Substitutions in a minibinder against a clostridial UPF0102 protein

The surface this binder covers is made of a β-strand hairpin, the face of a neighbouring helix and nearby loops. It belongs to UPF0102 protein BHV96_00510 from an unclassified Clostridium, and the binder is a 63-residue miniprotein. Every structure described here, and every gain, loss or tie, is a computational estimate rather than a measurement.

Target sequence: MNKLGKIGEDTATRYLEKMKYTILKRNYRNRRGEIDIIASYNRTLVIVEVKARSNNRFGNPIDAIDEIKINKIKECTKYYLYKEKIQFSEIRFDVIEIYQIKEHYVVNHIKNAF

Starting binder: MKLTPRQERIVAALRKAGFPDEDIIPDSSPGQILFRPNSPDLARNRELAEEAVEVIAEVLESE

In silico complex, binder last:
Amino acid sequence: MNKLGKIGEDTATRYLEKMKYTILKRNYRNRRGEIDIIASYNRTLVIVEVKARSNNRFGNPIDAIDEIKINKIKECTKYYLYKEKIQFSEIRFDVIEIYQIKEHYVVNHIKNAF
Amino acid sequence: MKLTPRQERIVAALRKAGFPDEDIIPDSSPGQILFRPNSPDLARNRELAEEAVEVIAEVLESE
């Protein structure tokens, strides 16, 4: 994981903690895929994909969510739940976009992104 | 929490631009401010994020 991606993930983690989420895992990997952040909020399991973005002044369209990556995240989540034998009332798949400008960050939290 | 002078200028500029205090989240790490635009409209939320980036950039350029 490069330095920029790590900073973005750290920023997303601090944001989620300030929003009262409990962080369960970071950089969770298994043979089915990988998940950036696994968190919980009010008995909801929240699976987070973190996307770091540079200054987007040119209005570049937000990249379509890669269906292959979505499927890998969902399969990785099923294995996580099976292995850990954890039950939650709901499962939610979020994206957190991180805009960086020098040492400062803007966070766009997209709930139920996929 | 004590804000640095740069953090104070950024917070002041975001407030002057109309962003509510609940969207301005000072980071416990020195020298950083997390800002979260909060709108139920996804397109509007992204516009607000880009506006916040521009406000922060102007503060940093004026230094």

The binder's second strand pairs with target Y105 and V107. Its first strand and the following loop meet target R14, Y15 and K18, and its second helix lies over target Y99, I101 and V106. Each mutant is compared with the parent sequence, the best design up to that point, and substitutions always refer to the binder.

True or false: E50→N strengthens binding to the target.

Prediction: False; binding is essentially unchanged. E50, in the second helix, has no steady partner. Asparagine lies against target R57 and F58 and hydrogen-bonds to the F58 backbone, but binder I25 and L34 lose target Y15. Gains and losses may cancel, and the parent sequence stays.

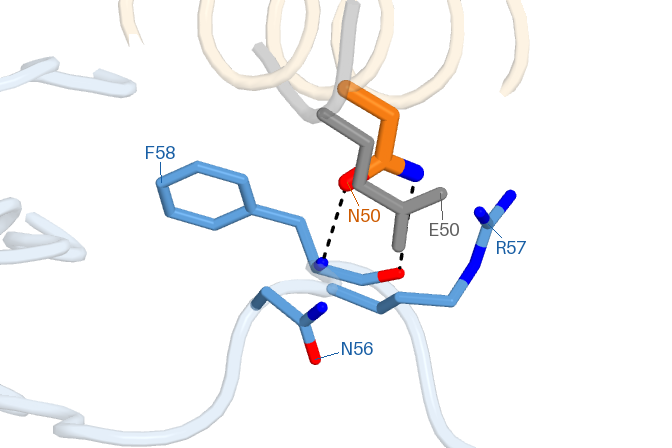
E50→N near target N56, R57 and F58, with the old side chain gray, the new one orange and target residues blue. The close-ups each come from a single predicted structure, whose polar contacts are dashed; the text counts only contacts that most of the models share.

Does F35→G/I56→A weaken or strengthen the association with the target?

Prediction: It weakens it. Binder F35 rests on target V106 and pairs its backbone with V107, while binder I56 covers target I101 and H104. The mutant cannot be placed reliably. Lost nonpolar surface or a floppier strand could be responsible, and neither substitution can be singled out.

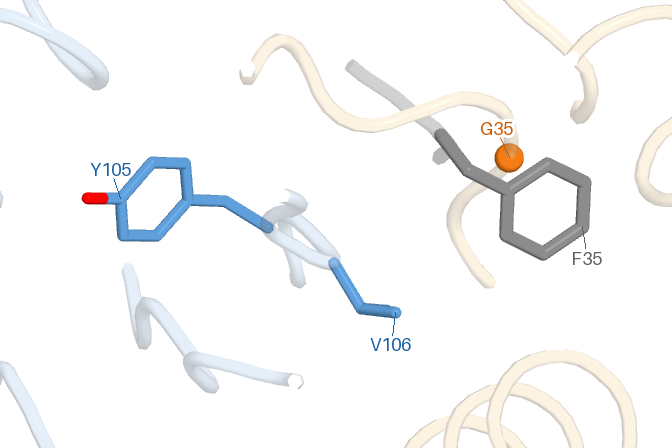
F35→G beside target Y105 and V106.

Is L34→W worth pursuing for binding?

Prediction: Not for binding, which stays about the same. Binder L34, on the pairing strand, touches target Y15, Y105 and V107. Tryptophan keeps these and reaches R14 and K18, while binder D27 stops resting against R14. The ring apparently fits without adding anything overall.

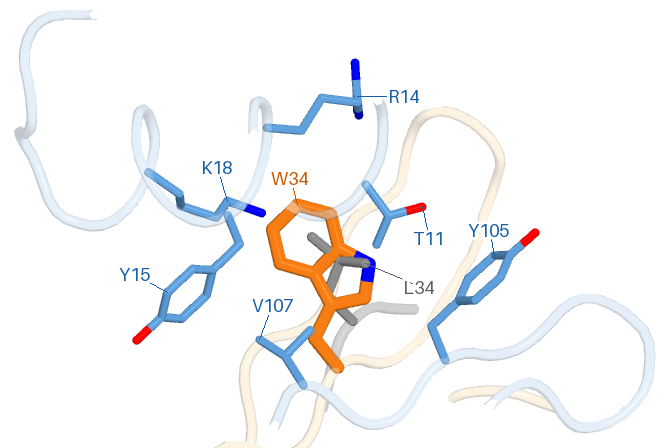
L34→W among target T11, R14, Y15, K18, Y105 and V107.

True or false: P26→V strengthens binding.

Prediction: False; it hardly changes. This first-strand position hydrogen-bonds to target K18 through its backbone, which valine does just as proline does.

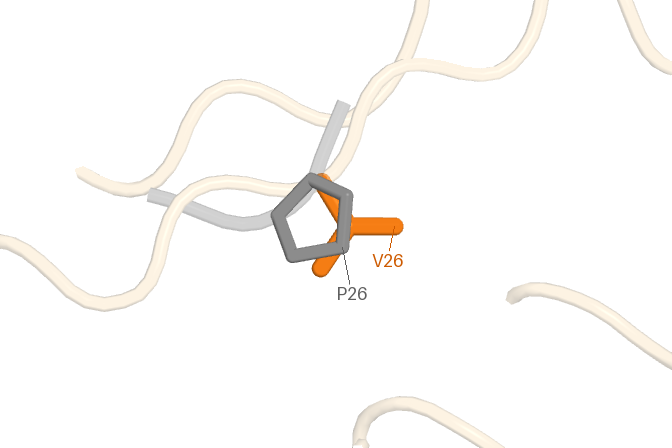
P26→V, with no target residue close enough to be drawn.

Does L34→Q weaken or strengthen the association?

Prediction: It weakens it, and the model finds no dependable binding arrangement. A polar amide probably suits the patch of target Y15, Y105 and V107 less well than leucine or tryptophan.

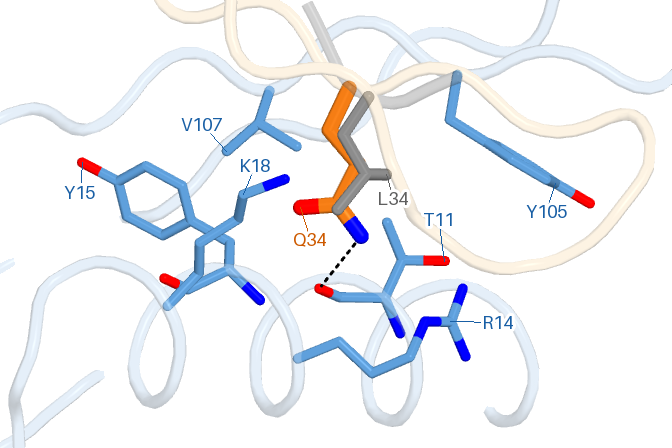
L34→Q among target T11, R14, Y15, K18, Y105 and V107.

Is G31→N/R46→V worth pursuing?

Prediction: No, it binds worse. Binder G31, in a loop, only grazes target H104, whereas R46, in the second helix, touches target I62 and forms a salt bridge with E97. Valine cannot make that bridge, but the mutant's placement is uncertain and the glycine substitution may also matter.

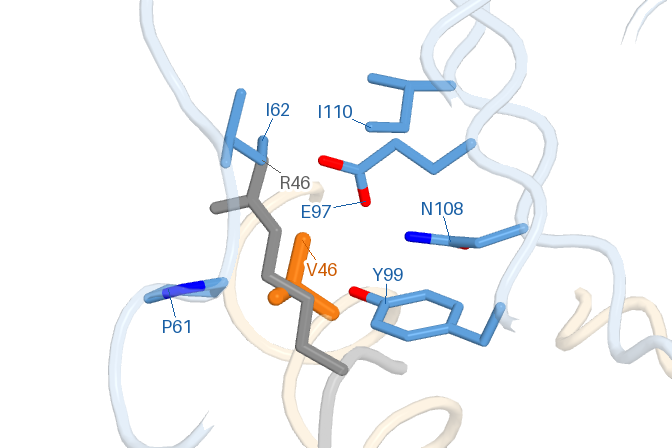
R46→V near target P61, I62, E97, Y99, N108 and I110.

True or false: P37→A strengthens binding.

Prediction: False; binding is about level. Binder P37, just past the pairing strand, scarcely meets target V107. Alanine has the backbone NH that proline lacks, and it gains a backbone hydrogen bond with V107 and contact with target N108, yet no clear benefit follows.

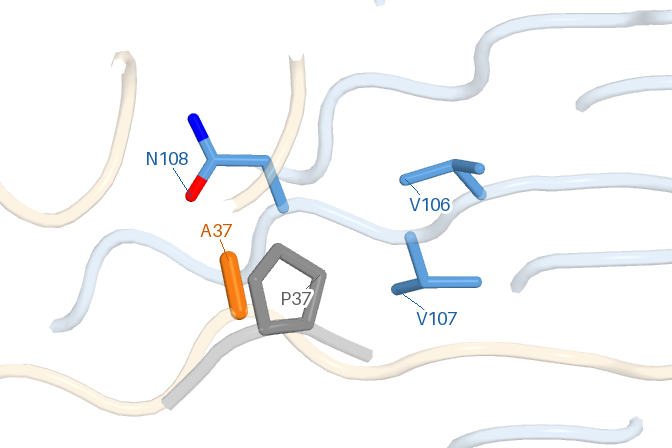
P37→A beside target V106, V107 and N108.

Does F35→V weaken or strengthen the association?

Prediction: It strengthens it. Valine gives up the ring's contact with target V106, but its backbone pairs with Y105 as well as V107. Binder I33 gains a hydrogen bond to target H104, and binder E50 and A52 reach target F58 and V106, though some contacts with the target helix go. A compact, strand-favoring residue may let the strands sit closer. This mutant becomes the parent sequence.

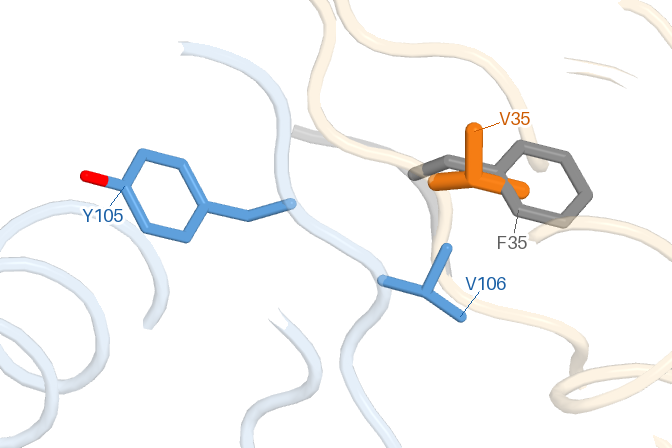
F35→V beside target Y105 and V106.

Is V35→Y/R36→W worth pursuing?

Prediction: No, it binds worse. Like phenylalanine, tyrosine at 35 touches target V106 and lacks the backbone bond to Y105. At 36, just past the strand, arginine lies on target Y15, M19 and V107; tryptophan leaves M19 and adds N108 and H109. Either substitution could carry the cost.

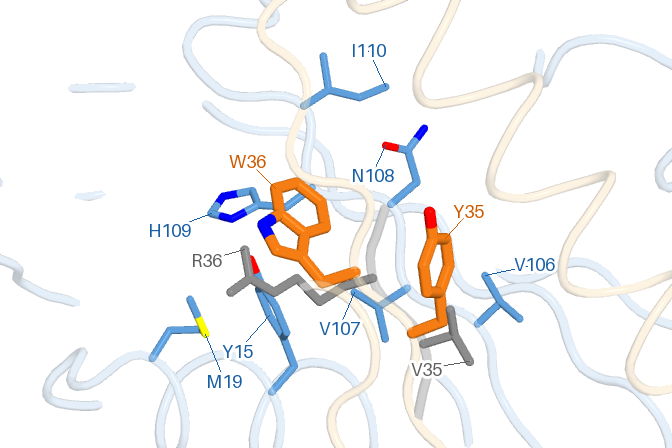
V35→Y/R36→W near target Y15, M19, V106, V107, N108, H109 and I110.

True or false: L42→F strengthens binding.

Prediction: False; binding gets weaker. Binder L42, in the second helix, rests on target I110. Phenylalanine also reaches target I62, but binder E50 loses target F58, so the larger ring may displace the helix.

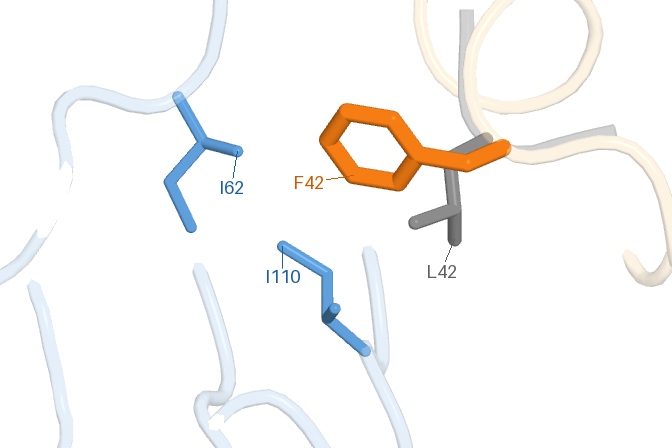
L42→F against target I62 and I110.

Does R36→Q weaken or strengthen the association?

Prediction: It weakens it greatly. Glutamine touches and hydrogen-bonds to target Y15 but no longer covers M19 or V107, and binder I33 and L60 lose contacts with target H104. The new hydrogen bond seems a poor trade for arginine's reach.

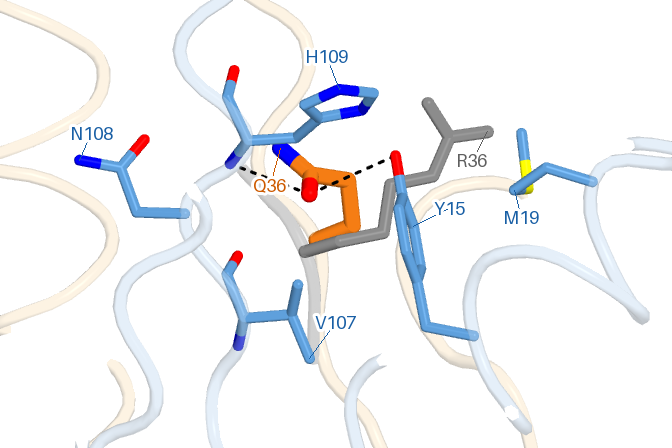
R36→Q near target Y15, M19, V107, N108 and H109.

Is R6→K/R36→Y worth pursuing?

Prediction: No, it binds worse. Lysine keeps the first helix's salt bridge with target E103, and tyrosine still covers target Y15, M19 and V107. However, binder Q32, I33 and N45 lose hydrogen bonds to target E103, H104 and N108, respectively. This suggests a shifted fit, attributable to neither substitution alone.

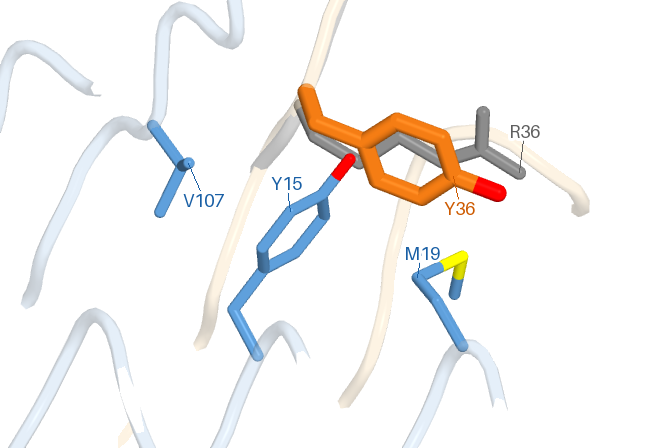
R36→Y against target Y15, M19 and V107.

True or false: R46→M/E50→V strengthens binding.

Prediction: False; binding gets much weaker. In this parent sequence, binder R46 touches target P61 and bridges to E97, though it sits near the like charge of target R53. Methionine touches G59 and P61, and valine at 50 keeps target F58. Losing the salt bridge may outweigh any relief from repulsion, but the substitutions are not separated.

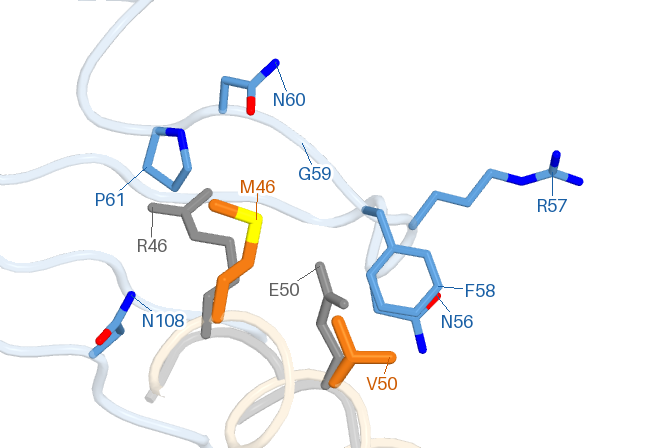
R46→M/E50→V near target N56, R57, F58, G59, N60, P61 and N108.

Does L34→M weaken or strengthen the association?

Prediction: It strengthens it. Both side chains touch target Y15 and V107, so the contacts do not explain the gain. Flexible, unbranched methionine may simply fit this nonpolar patch more comfortably. It is carried into the parent sequence.

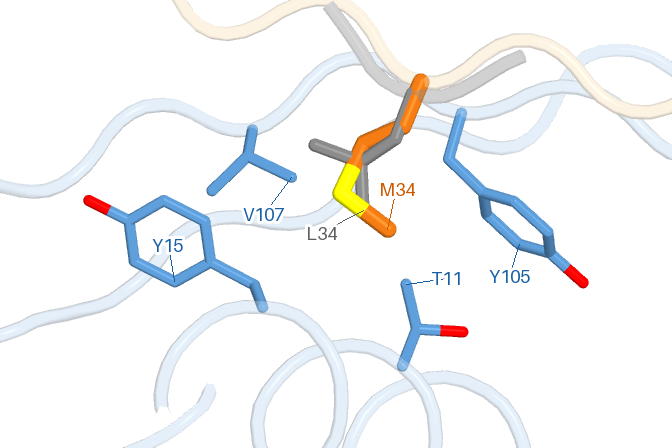
L34→M among target T11, Y15, Y105 and V107.

Is Q32→E/A57→R worth pursuing?

Prediction: Yes, it binds far better. Loop residue 32 stays on target Y105 and trades a hydrogen bond to the E103 backbone for a salt bridge with target R14, to which binder S28 now also hydrogen-bonds. Binder position 57, in the second helix, only brushes target I101 as alanine, and target N56 and I101 as arginine. The charge pair is the likelier cause, although no mutant isolates it. Both substitutions join the parent sequence.

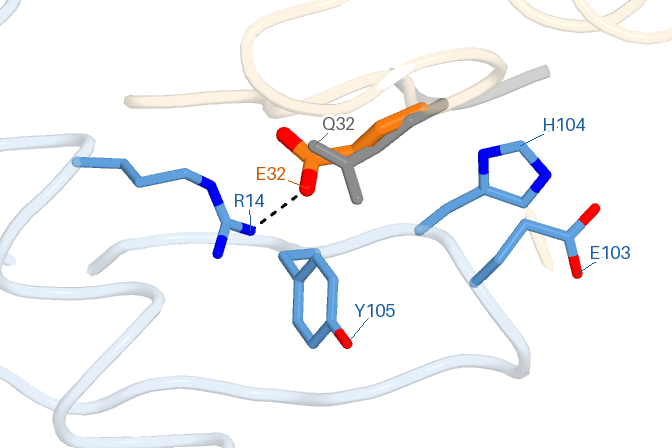
Q32→E near target R14, E103, H104 and Y105.

True or false: V35→I strengthens binding.

Prediction: False; binding gets much weaker. Isoleucine keeps the backbone bonds to target Y105 and V107 and adds contact with V106. These contacts do not account for the drop, though the extra carbon may crowd a tight space.

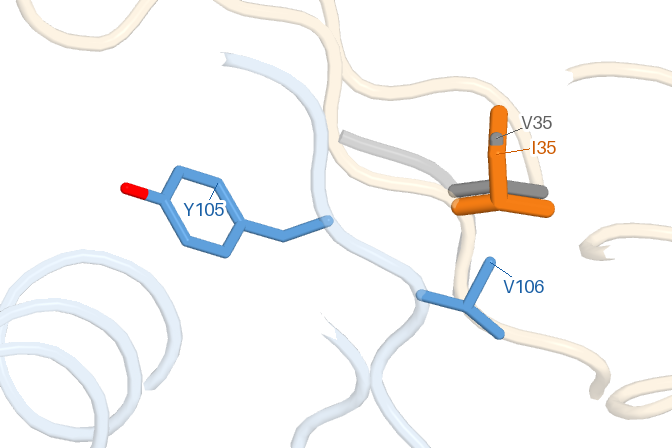
V35→I beside target Y105 and V106.

Does N45→H weaken or strengthen the association?

Prediction: It weakens it greatly. Both residues hydrogen-bond from the second helix to target N108. Farther away, binder S28 loses its bond to target R14 while binder D27 gains a salt bridge with target K18. The bulkier ring may shift the binder, but the cause is unclear.

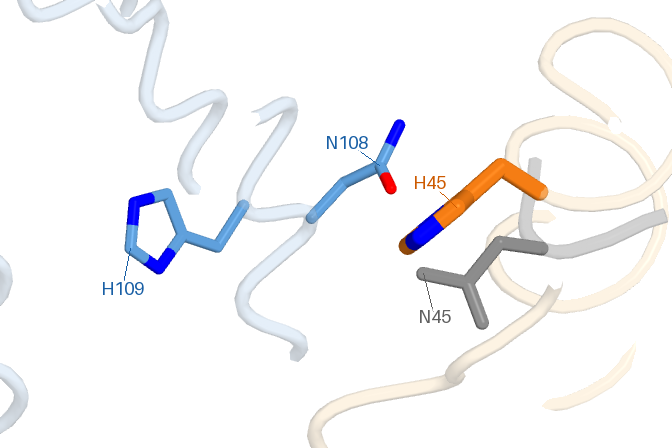
N45→H beside target N108 and H109.

Is I25→A worth pursuing?

Prediction: No, it binds far worse. Binder I25, in the first strand, lies against target K18, which alanine hardly reaches. Again binder D27 bridges to K18 and S28 lets go of target R14. Isoleucine probably both covers the lysine's nonpolar stem and steadies the following loop.

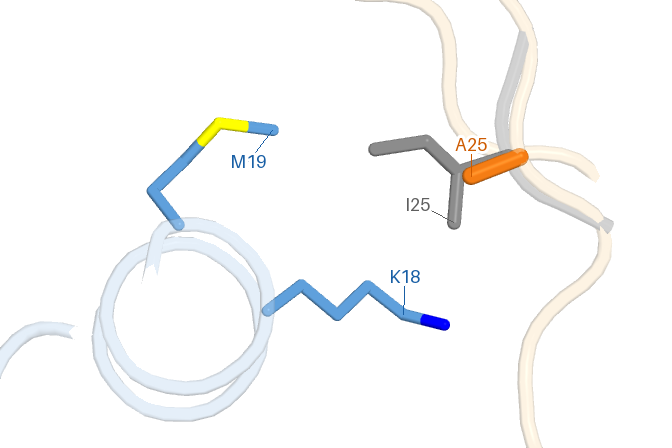
I25→A near target K18 and M19.

The best design overall carries Q32→E/L34→M/F35→V/A57→R. It is predicted to bind far better than the starting binder, with a confidently modelled interface.

Final binder: MKLTPRQERIVAALRKAGFPDEDIIPDSSPGEIMVRPNSPDLARNRELAEEAVEVIREVLESE

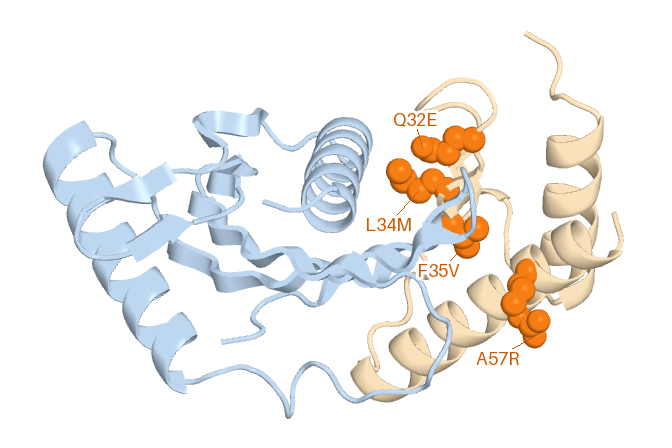
The final complex, with the target pale blue, the binder pale orange and side chains that differ from the start as orange spheres.

What does this target want from a binder? The predictions favor backbone pairing from binder positions 33 and 35 to target Y105 and V107, with valine at 35 rather than isoleucine or phenylalanine. They favor a nonpolar residue at 34 against target Y15 and V107, methionine above all, and arginine at 36 across target Y15 and M19. On the target helix, they favor isoleucine at 25 against K18 and, tested only together with R57 in the binder, glutamate at 32 facing R14.

The favored second helix keeps leucine at 42 on target I110, asparagine at 45 by N108, and nonpolar V53, I56 and L60 along the target hairpin. Arginine at 46 is best left alone too, though it is replaced only in double mutants. The predictions argue against glutamine at 34 or 36, alanine at 25, and added bulk at 35, 42 or 45, even where a larger side chain touches more of the target.